Student: What chemical problem does this site pose for a binder?

Tutor: The target, a PemK/MazF family toxin from a candidate division KSB1 bacterium, offers aromatic and aliphatic side chains mixed with charged groups and loop backbone. A binder has to cover the greasy parts while finding partners for any polar atoms it buries. Every structure and outcome here is computed by a model, so real binding may differ.

Student: We begin with these sequences.

Target: MKSLRIRRGEIYLAQLFEFPHEDETAVGKERPVLVVQNDEDNDNQHYPFVIVAPFSTKKLDRVYKQDVALKAGEGGLGSDSKILLGILRTILKSDLIRRLGKLNKQRLEEVNIKLFRELGFLER

Starting minibinder, 91 residues: DDDDEDLMKLFKDFALAKRLKGKAQKRLARKMLKKLKRAKKKLKKQMRKVKKQMKKHPSQKMKYQAQYVVLMIRFENYTVMARVHKRMLKQ

Here is the predicted structure of the unmutated complex.
């Protein structure tokens, strides 16, 4: 049987049932997400969860300290966007629909530092 | 150790509930919601204890912060499980 192989740093289209949609109805919306979960848990077939950060194309003139701004074409995304590392979400691996791309090494390192800050491991 | 066995059982029942249909699915979903409510309450107590230890021992902040993050992830996992089971009851 085929299985979706999930790697940290990959970008997926995902079904976000519970995520607030300020400009749309919340039910059944598909959104790009960044996988930030470690690959040991990603590879564990008995662990049904994946930790993700959503993308937003809204309010791109307001990029908060914890956000990472991307240009169109990065990670297989067609529009300028930002990664919202301040609102990490856990979803089911089965909510991942298809792979859109991945962050390059430099961008993933930026994400890593900001996650470390968001999770309380840095002073400030 | 005991928490690992309990977690594996929750994952097994979660997978089973997703395969079931009709009244059997709803019955298991209700049982799971009760278990998850108790488990989340226990996790909240553990999280408060870790926060208290962090305040008492600021030189060990990294240790307690790591413990807190693990508990936070587990709490969110239970929250997601609960949402899935609640949806089963609404269908």
């Amino acid at each position: 049987m085929k299985s979706l192989r999930i790697r940290r740093g990959e970008i997926y289209l995902a079904q976000l049932f519970e995520f607030p949609h300020e400009d749309e109805t919340a039910v059944g919306k598909e959104r790009p997400v960044l996988v930030v979960q470690n690959d040991e848990d990603n590879d564990n077939q008995h662990y049904p969860f994946v930790i993700v950060a959503p993308f937003s194309t809204k309010k791109l003139d307001r990029v908060y300290k914890q956000d990472v701004a991307l240009k169109a074409g990065e990670g297989g995304l067609g529009s300028d966007s930002k990664i919202l590392l301040g609102i990490l979400r856990t979803i089911l691996k089965s909510d991942l629909i298809r792979r859109l791309g991945k962050l390059n090494k430099q961008r993933l390192e930026e994400v890593n530092i900001k996650l470390f800050r968001e999770l309380g491991f840095l002073e400030r | 150790d005991d928490d690992d066995e309990d977690l594996m059982k929750l994952f097994k029942d979660f997978a089973l509930a997703k395969r079931l249909k009709g009244k059997a699915q709803k019955r298991l979903a209700r049982k799971m919601l009760k278990k998850l409510k108790r488990a989340k309450k226990k996790l909240k107590k553990q999280m408060r204890k870790v926060k208290k230890q962090m305040k008492k021992h600021p030189s060990q902040k990294m240790k307690y912060q790591a413990q807190y993050v693990v508990l936070m992830i587990r709490f969110e996992n239970y929250t997601v499980m609960a949402r899935v089971h609640k949806r089963m009851l609404k269908q």

How do they meet?

Tutor: Binder helix 1 lays F11 and F14 over the target's Y47, P48, F49 and L92. Helix 3 runs from the target's L119–F121 loop, across strand residues I51, F49 and T90, to E18. Each variant is compared with the parent, the best design so far.

Student: What does A82D do?

Tutor: Predicted affinity is essentially unchanged, so the parent stays. Neither alanine nor aspartate at this helix 3 position makes a lasting target contact. The salt bridge from binder R87 to target E18 disappears, with no evident cost.

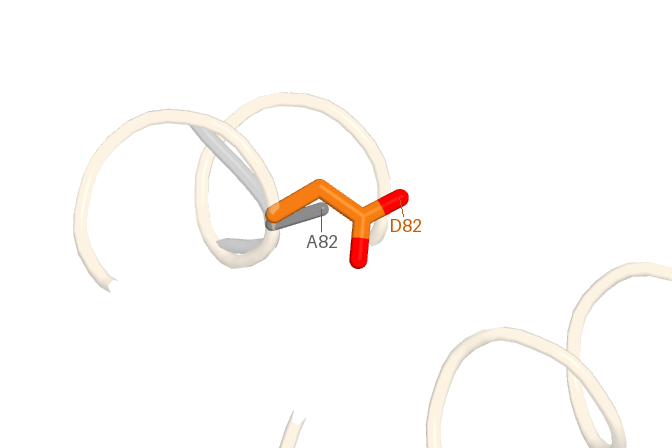
A82D, with no target residue near enough to draw; close-ups show old side chains in gray, new ones in orange and target residues in blue. Each close-up shows one of several predicted models, with close polar atoms joined by dashes; only those that persist from model to model count as bonds in the text.

Student: What about F14M/Q65S?

Tutor: Predicted affinity decreases sharply, and the model cannot place the variant reliably. In the parent, F14 rests on target P48 and L92, while Q65 hydrogen-bonds to the L119 backbone and lies against G120 and F121. Methionine lacks the flat ring and serine the reach, so either could be responsible.

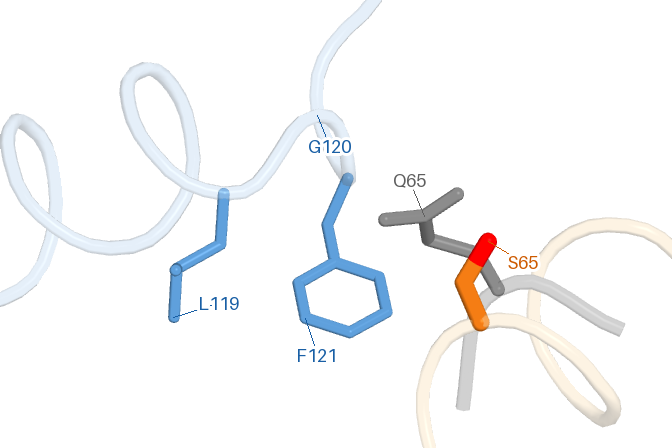
Q65S beside target L119, G120 and F121.

Student: And R83I/R87E, further along helix 3?

Tutor: This is a much poorer predicted binder, with no dependable binding mode. Both arginines form salt bridges with target E18 in the parent. Isoleucine removes R83's proximity to the like-charged target R89, but the pair also gives up both bridges and puts an acid near E18, which plausibly matters more.

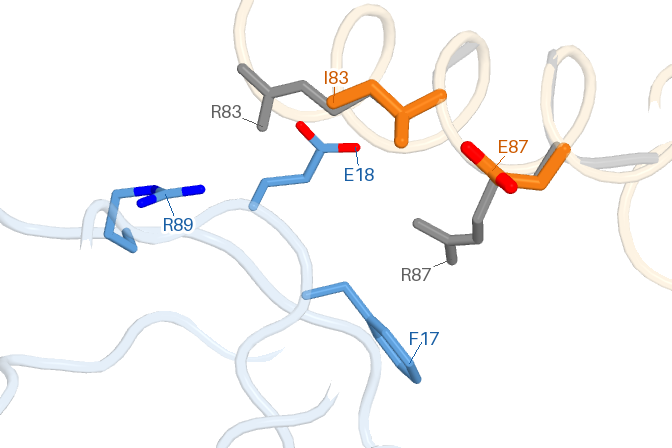
R83I/R87E overlaid on the parent's pose, with target F17, E18 and R89.

Student: How does E76A fare?

Tutor: It is expected to hurt badly, leaving the docking uncertain. Binder E76, on helix 3, only grazes target T90, so its contacts don't explain the loss.

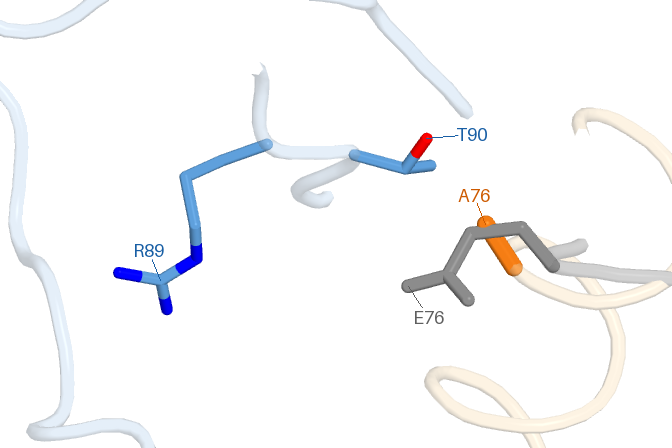
E76A near target R89 and T90.

Student: Suppose we make Q65M alone.

Tutor: Predicted affinity decreases steeply, and no trustworthy complex emerges. Methionine is about as long as glutamine but cannot donate a hydrogen bond to the target's L119 backbone. That suggests the amide matters here, and it would fit the serine variant too.

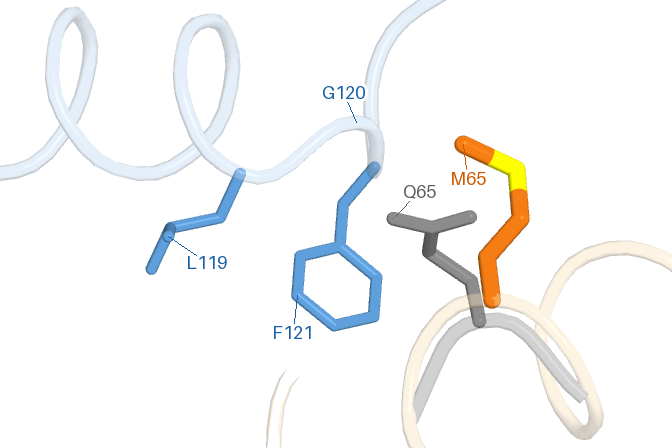
Q65M superimposed on the parent's pose, by target L119, G120 and F121.

Student: What happens with K61R/M62L?

Tutor: Predicted affinity increases, and this becomes the parent. On helix 3, K61 only brushes target G120, whereas arginine hydrogen-bonds to its backbone. Leucine takes over methionine's contact with F121. The new bond is an appealing explanation, though the two mutations aren't separated. Binder R87 loses its bridge to E18 and now rests against target F17.

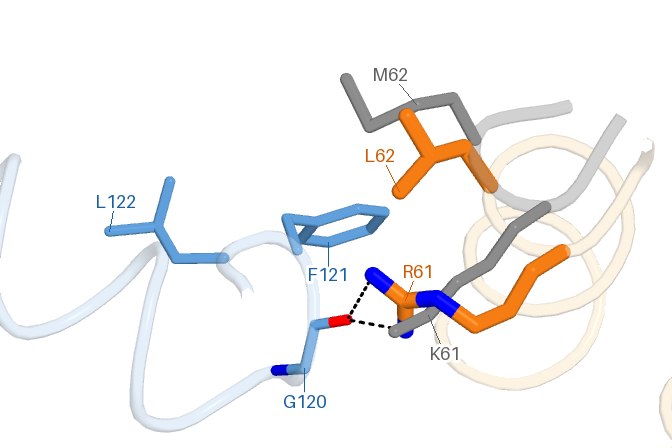
K61R/M62L with target G120, F121 and L122.

Student: On that parent, what does E76Y/R87M give?

Tutor: A far poorer predicted binder, whose position on the target is unresolved. Tyrosine puts a bulky ring where glutamate skims target T90, and methionine replaces the arginine against F17. Crowding or the altered charges could contribute, but the contacts can't decide.

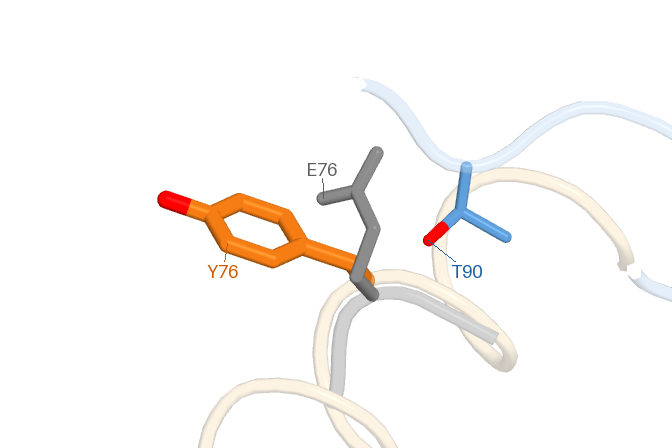
E76Y laid onto the parent's pose, next to target T90.

Student: How about R61Q/L62A?

Tutor: That pair is expected to hurt considerably. Glutamine loses the hydrogen bond to the target's G120 backbone and only grazes G120 and E123. Alanine hardly reaches F121, which leucine covers. Both shorter side chains loosen the hold on this loop, a likely cause of the decline.

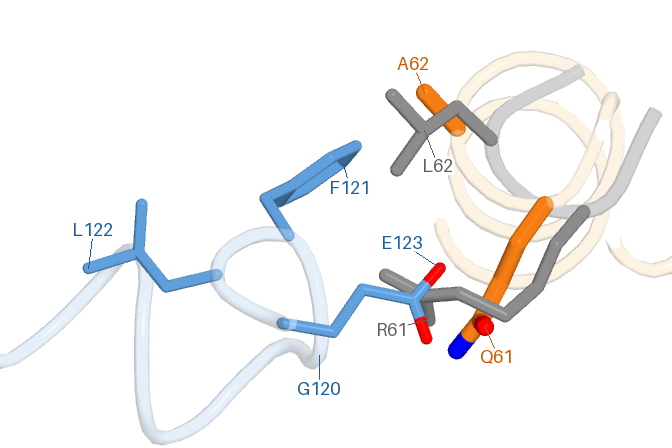
R61Q/L62A facing target G120, F121, L122 and E123.

Student: What is the effect of N77R/R87Y?

Tutor: Predicted affinity decreases greatly, with no reliable placement. Binder N77, on helix 3, hydrogen-bonds to target Y47 and sits against F49. A long, charged arginine may not fit there, although exchanging R87 for tyrosine beside F17 could also contribute.

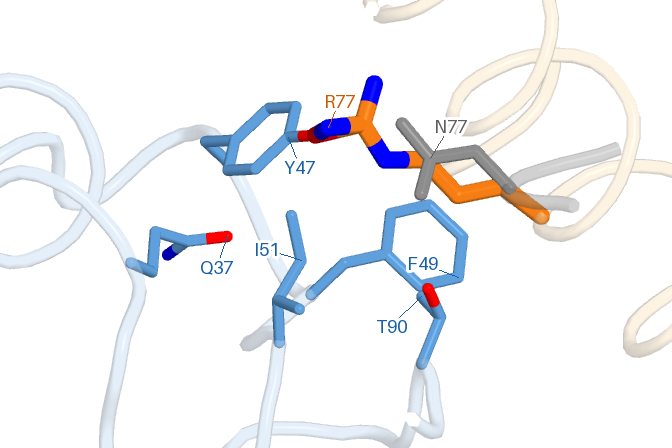
N77R among target Q37, Y47, F49, I51 and T90.

Student: And K18R, on helix 1?

Tutor: It is expected to help, and it is carried forward. Lysine makes only glancing contact with target S94, while arginine hydrogen-bonds to it. The charge is the same, so the gain probably comes from the guanidinium group's reach and bonding geometry.

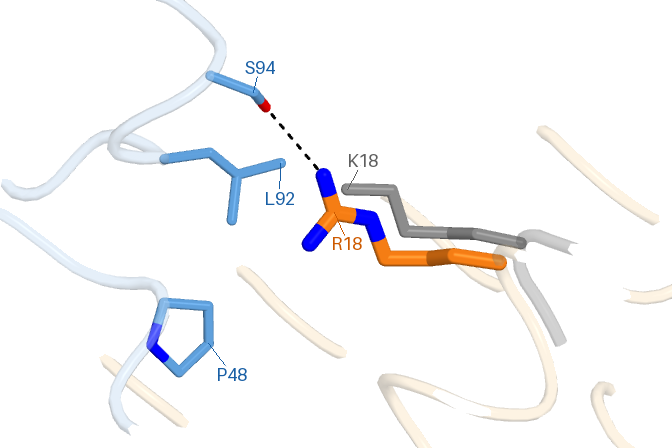
K18R with target P48, L92 and S94.

Student: Where does M81V/K86N leave us?

Tutor: With a poorer predicted binder, so we keep the parent. On helix 3, valine still contacts target F49, as methionine does, and position 86 has no persistent contact either way. Binder R87 picks up contact with F17. These contacts don't explain the decline, though valine is shorter and generally less suited to helices.

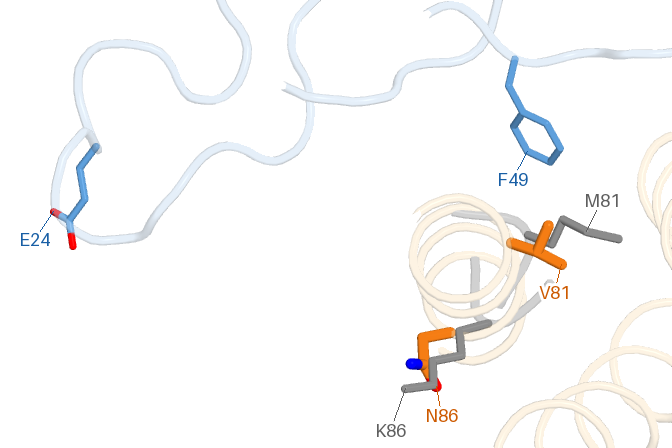
M81V/K86N with target E24 and F49.

Student: What if we combine R61Q/M81Y?

Tutor: Predicted affinity decreases markedly, and the model settles on no convincing arrangement. The arginine bonded to the target's G120 backbone goes, and a rigid ring replaces flexible methionine against F49. Both R61Q variants fare badly, which points toward the arginine, but each carries another mutation.

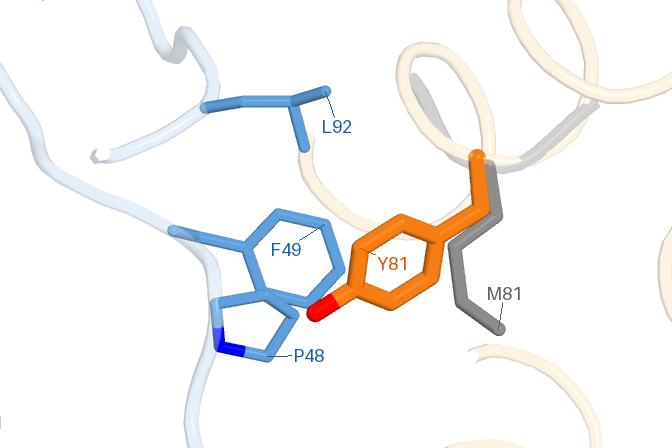
M81Y placed on the parent's pose, near target P48, F49 and L92.

Student: How does F14M/V80N compare?

Tutor: It is a much poorer predicted binder and cannot be positioned with confidence. Binder V80, on helix 3, nestles among target F49, T90 and L92, where asparagine would bring a polar amide onto a largely greasy surface. The F14 ring over P48 and L92 is also lost, so the blame can't be assigned.

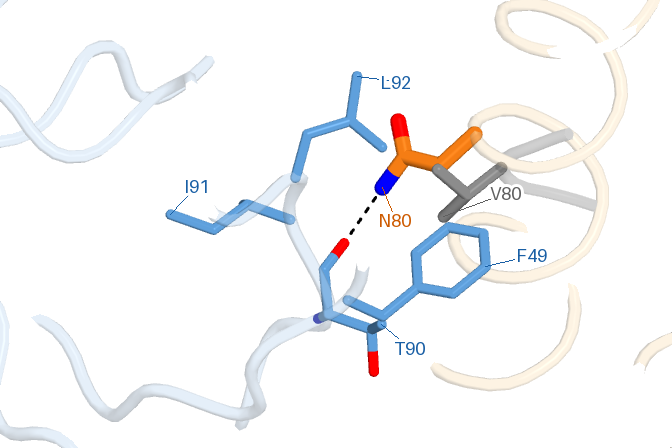
V80N against target F49, T90, I91 and L92.

Student: What about A15V?

Tutor: It is expected to hurt severely. Alanine on helix 1 has no stable target contact, while valine just reaches P48, and binder E76 settles against T90. The contacts don't account for so large a loss; perhaps the branched side chain disturbs how the helix sits.

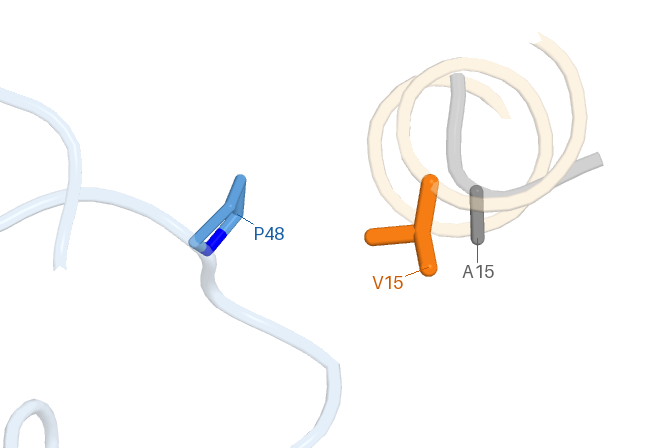
A15V beside target P48.

Student: And A66G/K86T?

Tutor: Predicted affinity stays about level, and the parent is retained. Glycine gives up most of alanine's contact with target F121, and threonine, like lysine, makes no regular contact. The methyl group at 66 appears dispensable, perhaps because its neighbours on helix 3 also cover that ring.

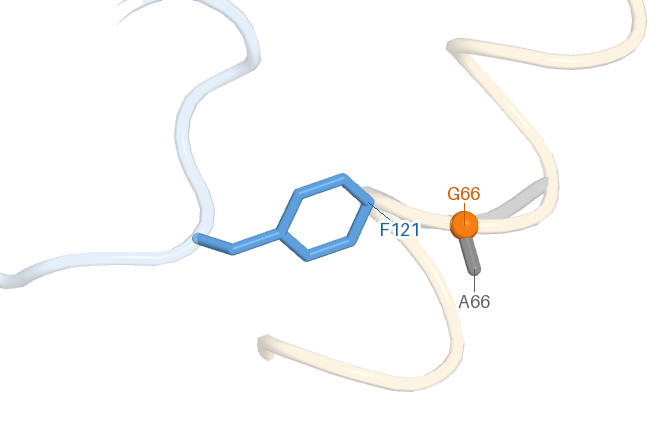
A66G next to target F121.

Student: What comes of V69A/E76F?

Tutor: A large decrease in predicted affinity, with the binding mode left in doubt. Alanine trims the helix 3 valine lying against target F121, and phenylalanine adds bulk where glutamate brushes T90. Either could hurt, though both variants with a ring at 76 fare badly.

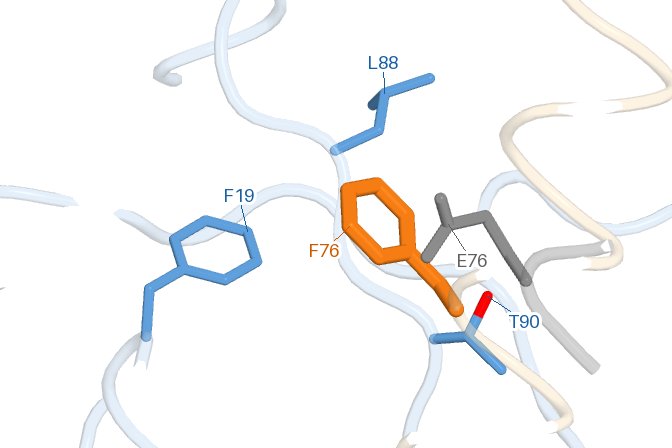
E76F with target F19, L88 and T90.

Student: How does F11I/E76A do?

Tutor: It is a better predicted binder and becomes the parent. In the previous parent, F11 contacts target Y47 and F49; isoleucine keeps those and adds P48. Alanine at 76 grazes T90 just as glutamate does, and binder R83 regains its salt bridge with E18. Isoleucine may fit this patch better, but it is never tested alone. Since E76A by itself hurts badly in the starting design, its effect seems to depend on the surrounding sequence.

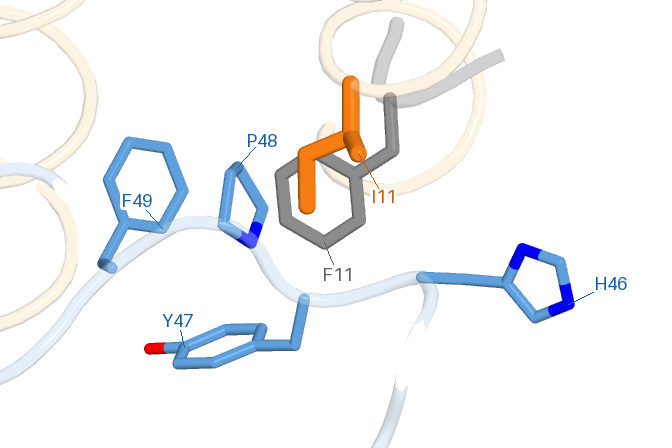
F11I with target H46, Y47, P48 and F49.

Student: Which design is best overall?

Tutor: That one, carrying F11I/K18R/K61R/M62L/E76A. It is a far better predicted binder than the start, with a confidently modelled interface.

Final sequence: DDDDEDLMKLIKDFALARRLKGKAQKRLARKMLKKLKRAKKKLKKQMRKVKKQMKKHPSQRLKYQAQYVVLMIRFANYTVMARVHKRMLKQ

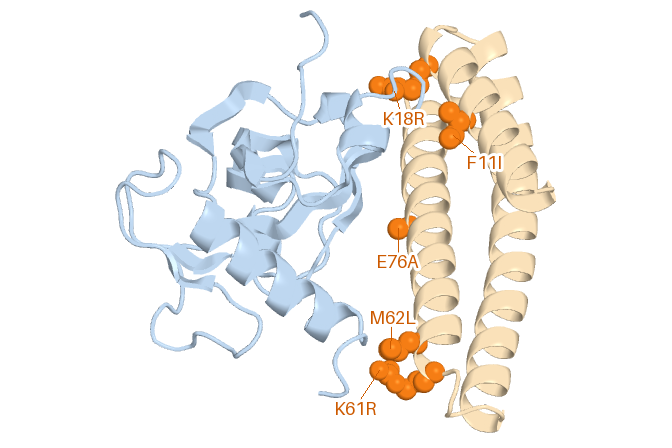
The final complex, with the target in pale blue, the binder in pale orange and side chains that differ from the start as orange spheres.

Student: So what does this target want from a binder?

Tutor: The predictions favor nonpolar cover over two regions. Binder I11, F14, I73, V80 and M81 cover the target surface formed by Y47, P48, F49, I51, T90 and L92, while L62 and V69 flank target F121.

Around that cover, they favor well-placed polar groups: binder Q65 and R61 for the L119 and G120 backbone, R18 for S94, N77 for Y47, and R83 for the charge of E18. Single mutations support Q65 and R18 directly; the rest is inferred from paired mutations or contacts alone.

They disfavor methionine at binder position 65 and valine at 15. Less certainly, they argue against rings at 76, polar replacement of V80, losing the F14 ring, shortening 61 and 62, and removing both arginines near target E18. Positions 66, 82 and 86 look more forgiving.